The binder covers a largely hydrophobic surface on a peptidase A2 domain-containing protein from Paenibacillaceae, spanning a glycine-rich strand and turn, a loop bearing aromatic side chains, and a leucine patch beside an aspartate. The binder is a nanobody, numbered sequentially along its chain, as is the target.

Target sequence: MRIQIQNGLPIVSMTLKQDQKSIHLTNVLFDTGCAATVFDTDLLSRIGIQIDFMNGKAKRMYGIGGTSEICYEQIIPNLKIDTIQFTSFPIQLGSIQEPYGFDGILGIDFMLRAKLKADFESLQIFYSS

Starting nanobody: QVQLVESGGGLVQAGGSLRLSCAASGIFFPLFLVAWYRQDPGKQRALVARIRPLGKTYYDDSVKGRFTISRDNAKNTVHLQMNSLKPEDTAVYYCNAGYPPRDLNYWGQGTQVTVSS

Structure prediction before any mutation:
């Protein structure tokens, strides 16, 4: 992954693939201060990842101005992110692209699971060998 | 400690202009969605305008074409340029900064805008 600094923020691009469908996300925030990874609900629906209202866990997320929004935490089987294959990975789906402009937010849970090394000198993200 | 401090409110004749400012301290300002809300007595705060971390703006229909939100990340400020003011624009205006993925949400103390007919 390459890091682009946009308005002082570390932004990454990535390709998500499931079941022969793929989407390229260009506005993903790299945020070590966020405990959980979230992707935009509508964007992930384009590759067949839907909110599982029956088996997903609803979580209340307070939006700007104190309004509440619901996001859903669910396990996505066999999700590929760039070159990384996950047999199962819990992610949150939420409406974030429209209000915030991010396609997703990579939290520390993803970074630990993927064993990432971020190099801000070269503006690249690597796996640990 | 986090502070949001509004300024630029006051009394103005209908058809006039005001520029509201919000100065932020104690946050990493570029990360935040920043907005102006208004509050009428006995009502909940209502969104007037917001500006995303990457700069895209949103306006309530009642203010489109009259108000402009902008941000200066180098100065940690957000502004609301209020043109063609109407008596209906009279309210307390609040600056809000939020980043829900970390459960962060901050409010200013508010600034009064009064538009006389």

All structures and binding effects here are computed predictions, and experiments might show something different.

## Variant 1: P53->I

P53->I in CDR2 gives a large predicted loss. The proline rests against target Y100 and F102 while its backbone hydrogen-bonds to target N7. With isoleucine, the nanobody cannot be placed reliably, so perhaps the proline ring helps shape the loop. The starting design remains the template, the best design so far.

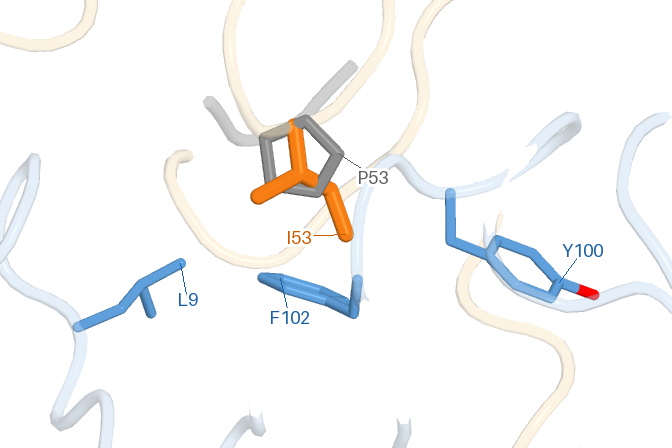
P53->I, with the old side chain gray, the new one orange, and target L9, Y100 and F102 blue. Each close-up shows one of several predicted models, with close polar atoms joined by dashes; the text follows the consensus of the predictions, so the two can differ.

## Variant 2: P100->A

In CDR3, P100->A brings a predicted gain and enters the template. Proline lay against target M61, G63, I64 and Y100. Alanine keeps only the last of these but adds a backbone hydrogen bond to it. Freeing the backbone NH that proline lacks may outweigh the lost packing and the lost salt bridge between binder R52 and target E98.

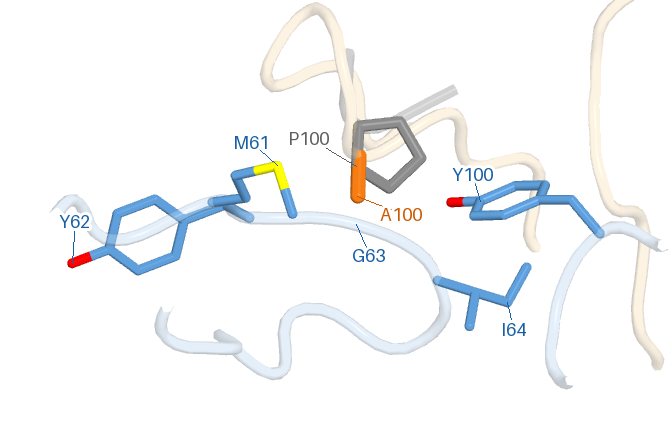
P100->A beside target M61, G63, I64 and Y100.

## Variant 3: G98->V

G98->V, also in CDR3, is a predicted gain and is kept. Glycine only grazed target G63, I64 and Y100, whereas valine packs against target Y62. Binder Y37 also gains a hydrogen bond to the backbone of target G65. Valine probably fills spare room and steadies the loop.

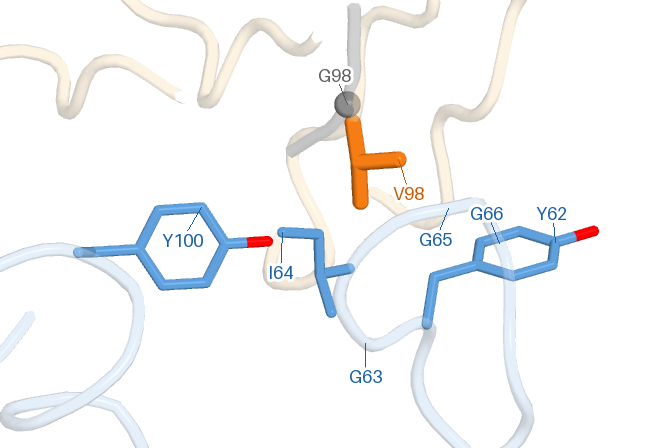
G98->V with target Y62 through G66 and Y100.

## Variant 4: Y99->V

A large predicted loss follows Y99->V. This CDR3 tyrosine contacts target L29 and I105 and hydrogen-bonds to target D31. The valine variant has no dependable docking arrangement, plausibly because a short, nonpolar side chain cannot partner the aspartate.

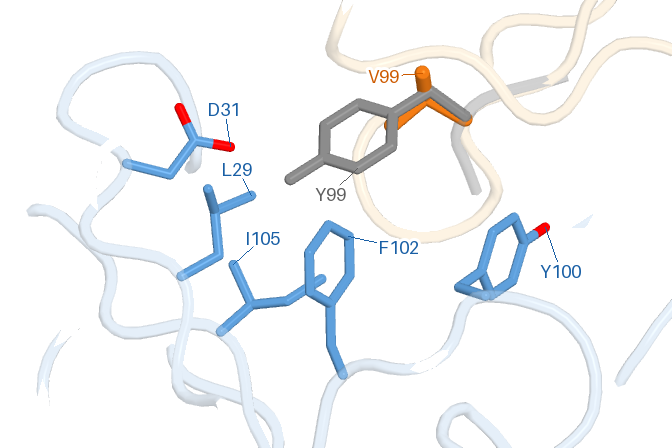
Y99->V near target L29, D31 and I105.

## Variant 5: L31->E, L54->N, Y99->M, P101->L

Together, L31->E, L54->N, Y99->M and P101->L produce a large predicted loss. In the template, binder L31 skims target L9 and L29, binder L54 meets target Q6 and F102, binder Y99 bonds to target D31, and binder P101 meets target I105. No reliable complex emerges afterwards. Placing glutamate near the aspartate while removing its hydrogen-bond partner looks unfavorable, but no single replacement can be blamed.

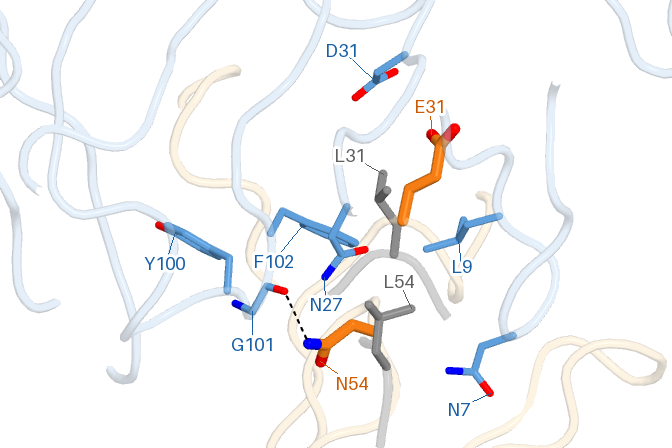
L54->N and L31->E with target N7, L9, D31 and F102.

## Variant 6: L31->Y, R52->N

Pairing L31->Y with R52->N yields a predicted gain, and both carry forward. In CDR1, tyrosine reaches target L9, L29 and D31, where leucine hardly made contact. In CDR2, asparagine hydrogen-bonds to the backbone of target Y100, replacing arginine's bond to the backbone of target E98. Better coverage of the leucine patch is an attractive explanation, though either replacement could be responsible.

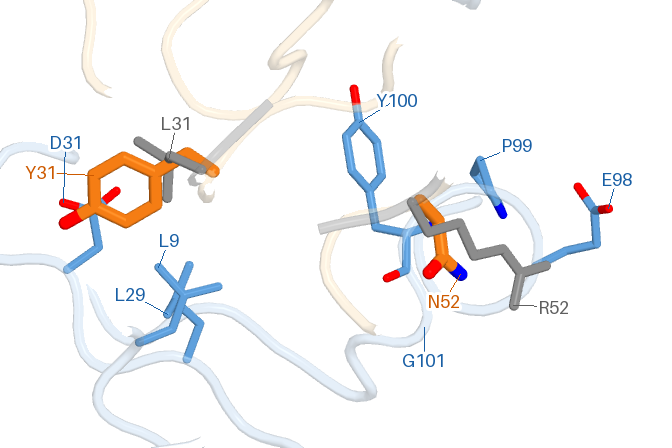
R52->N and L31->Y with target L9, L29, D31, E98 and Y100.

## Variant 7: R102->S

R102->S in CDR3 comes out as a predicted loss. Arginine forms a salt bridge with target D31 and a hydrogen bond to the backbone of target G33. Serine merely brushes target G33 and C34, presumably lacking the reach and charge this site favors.

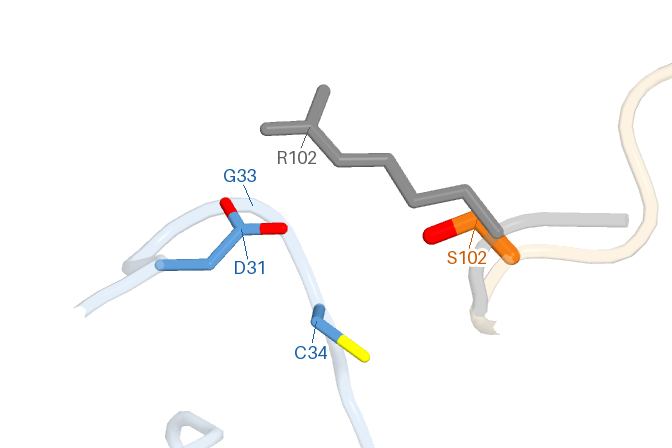
R102->S beside target D31, G33 and C34.

## Variant 8: Y99->R, A100->P

With Y99->R and A100->P, the predicted loss is large. Arginine forms a salt bridge with target D31 but gives up tyrosine's packing against target L29, and proline removes the backbone hydrogen bond to target Y100. Variant 2 makes proline a suspect, although arginine's share is unresolved.

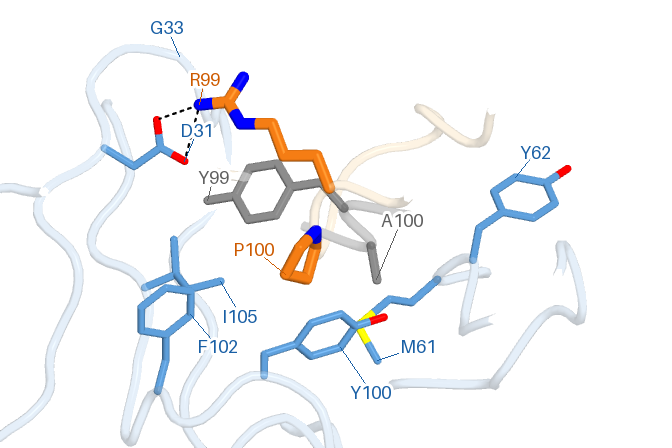
A100->P and Y99->R with target D31, M61, Y100 and I105.

## Variant 9: P53->S, L54->S, Y99->R, D103->N

Combining P53->S, L54->S, Y99->R and D103->N leads to a large predicted loss. Polar contacts appear: binder S53 bonds to target N7 and Y100, binder R99 pairs with target D31, and binder N103 bonds to the backbone of target R60 and Y62. However, binder L54's packing against target G101 and F102 disappears. The new bonds may not repay that hydrophobic loss, but the effects are entangled.

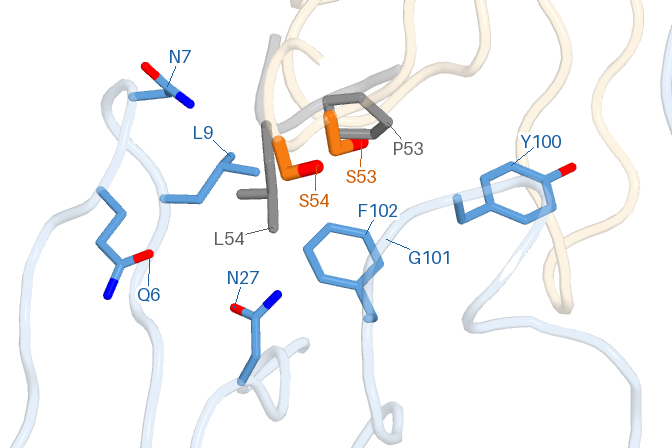
P53->S and L54->S near target N7, Y100, G101 and F102.

## Variant 10: L33->Y

The CDR1 replacement L33->Y registers a predicted loss. Tyrosine retains leucine's contacts with target I64, P99 and Y100 and adds hydrogen bonds to the backbone of target G63 and I64. Yet binder N52 and N96 lose their own bonds to the target backbone, suggesting that the larger ring disturbs the surrounding fit.

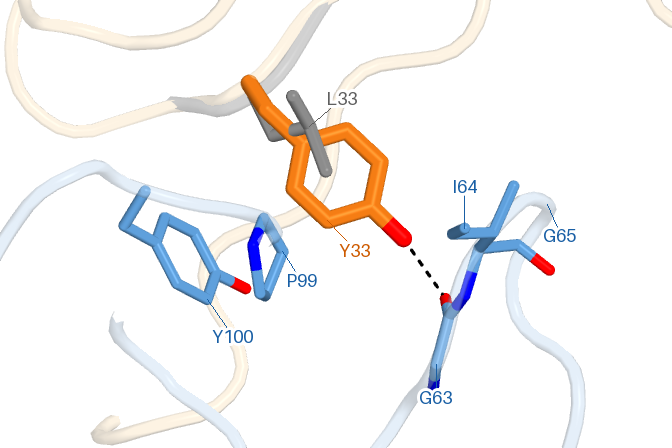
L33->Y with target G63, I64, P99 and Y100.

## Variant 11: P30->A, A100->P

P30->A with A100->P results in a predicted loss. Binder position 30 touches target L9 either way. Proline at binder position 100 preserves packing against target M61 and Y100 but again forfeits the backbone hydrogen bond, which seems the likelier cause.

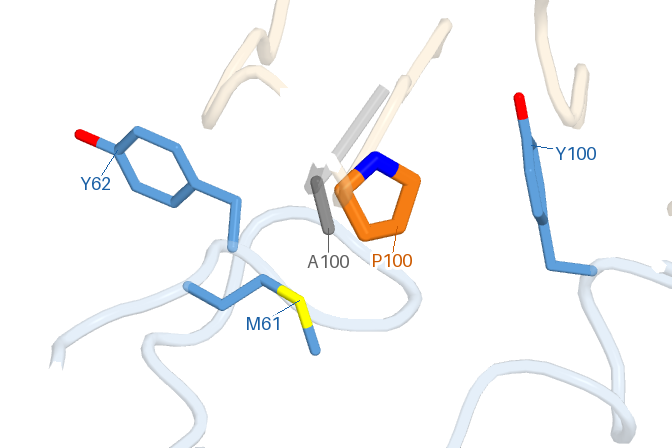
A100->P beside target M61, Y62 and Y100.

## Variant 12: P53->Y, N105->V

The outcome of P53->Y plus N105->V is a predicted loss. Tyrosine extends proline's packing to target L9 and G101, and valine contacts target Y62 as asparagine did. Meanwhile, binder N52 loses its bond to the backbone of target Y100, and binder Y31 leaves target D31. The added bulk may be accommodated at its neighbors' expense.

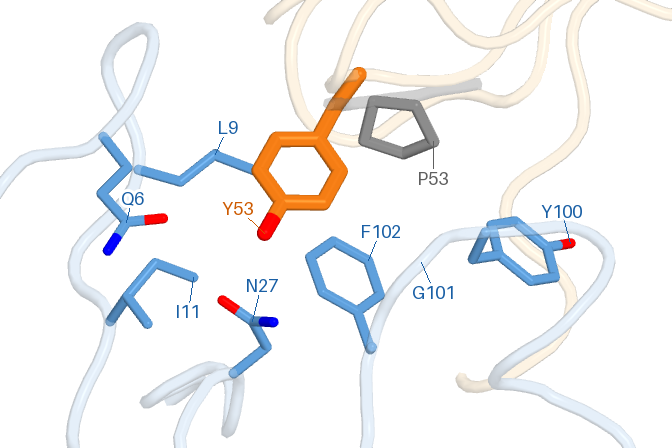
P53->Y among target L9, Y100, G101 and F102.

## Variant 13: Y58->N, P101->M

Y58->N and P101->M deliver a predicted gain, and both join the template. Binder position 58 has no persistent target contact before or after. In CDR3, methionine keeps proline's contact with target I105 and also reaches target V38 and Y100. A flexible side chain filling this hydrophobic site is the likelier contributor, though it is not tested alone.

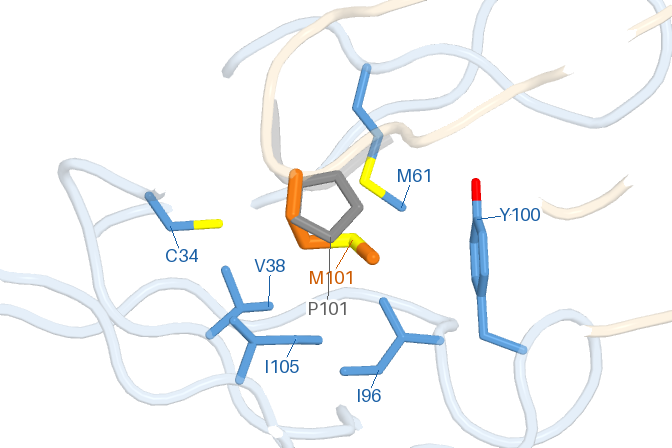
P101->M with target V38, Y100 and I105.

## Variant 14: R102->K, D103->G

Making R102->K and D103->G together incurs a predicted loss. Lysine lies against target C34 without arginine's salt bridge to target D31, and glycine surrenders most of aspartate's contact with target Y62. Either could matter.

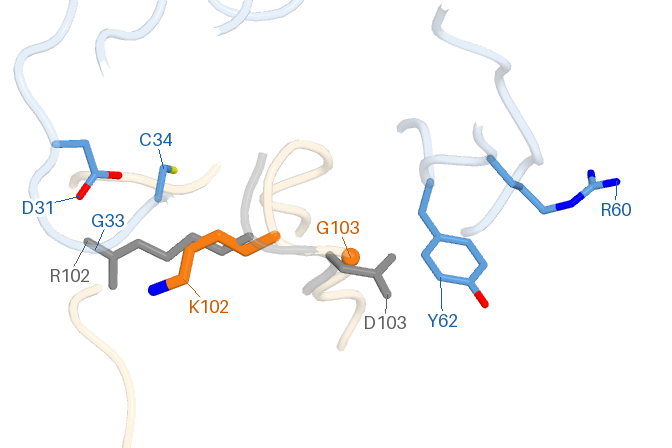
R102->K and D103->G near target D31, C34 and Y62.

## Variant 15: R102->K

R102->K alone also shows a predicted loss. Lysine hydrogen-bonds to the backbone of target G33 and touches target C34, but target D31 loses both the salt bridge and its contact with binder Y31. Charge alone seems insufficient, perhaps because arginine's longer, forked side chain meets the carboxylate more easily.

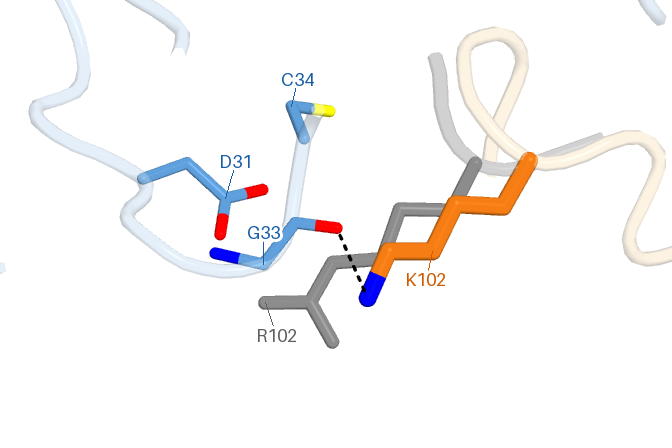
R102->K beside target D31, G33 and C34.

## Variant 16: F28->I, Y99->R, R102->K, D103->G

The combination of F28->I, Y99->R, R102->K and D103->G gives a predicted gain and becomes the template. Binder R99 replaces tyrosine's hydrogen bond to target D31 with a salt bridge, while binder K102 bonds to the backbone of target G33. Binder position 28 goes from marginal contact to no steady contact, and binder G103 only skims target M61 and Y62.

Relative to variant 14, only F28->I and Y99->R are added, so the likely explanation is that binder R99 takes over the salt bridge from binder R102. Variants 8 and 9 carried both arginines, along with other replacements, so the value of Y99->R appears to depend on its company.

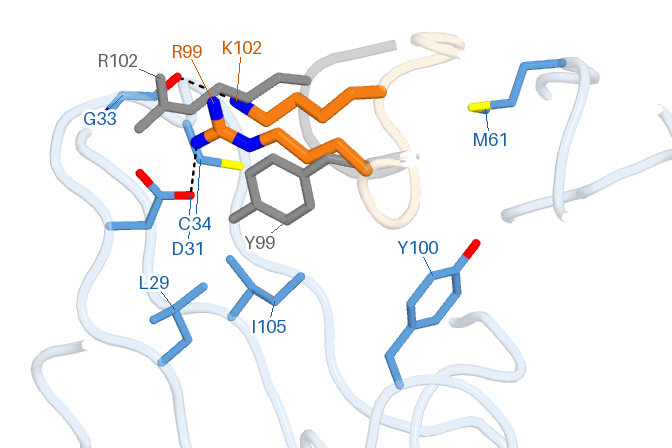
R102->K and Y99->R with target L29, D31, G33 and C34.

## The resulting design

Variant 16 is the best overall, with a large predicted gain over the start and a confidently modelled interface. It carries F28->I, L31->Y, R52->N, Y58->N, G98->V, Y99->R, P100->A, P101->M, R102->K and D103->G.

Final nanobody: QVQLVESGGGLVQAGGSLRLSCAASGIIFPYFLVAWYRQDPGKQRALVARINPLGKTNYDDSVKGRFTISRDNAKNTVHLQMNSLKPEDTAVYYCNAVRAMKGLNYWGQGTQVTVSS

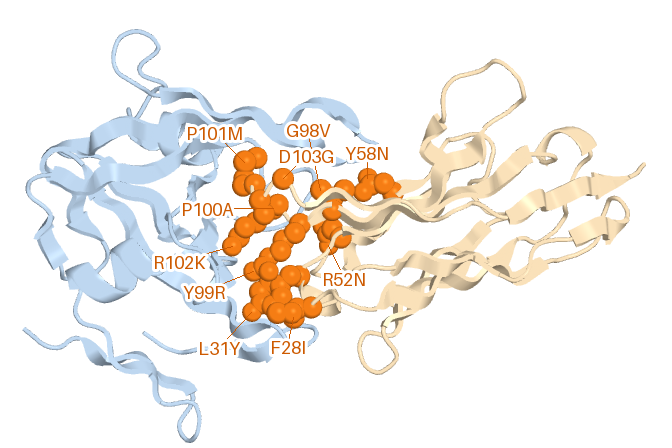
The final complex, with the target pale blue, the binder pale orange, and side chains that differ from the start as orange spheres.

## What this target wants

The predictions favor a binder arginine paired with target D31, from position 102 or, in the final combination, position 99. Elsewhere in CDR3, they favor valine at 98 along the glycine-rich strand and alanine over proline at 100, both supported by single replacements. Support for binder M101 near target V38, binder Y31 on the leucine patch and binder N52 against the aromatic loop's backbone comes from paired changes.

They also favor retaining binder P53 and L54 against target F102, and binder L33 against target I64 and Y100, while binder Y37, N96 and W107 meet the turn at target G65. They disfavor isoleucine at binder position 53, tyrosine at 33, valine at 99, and leaving target D31 without a salt bridge. Extra local contacts bring no assured predicted gain when neighboring ones are lost.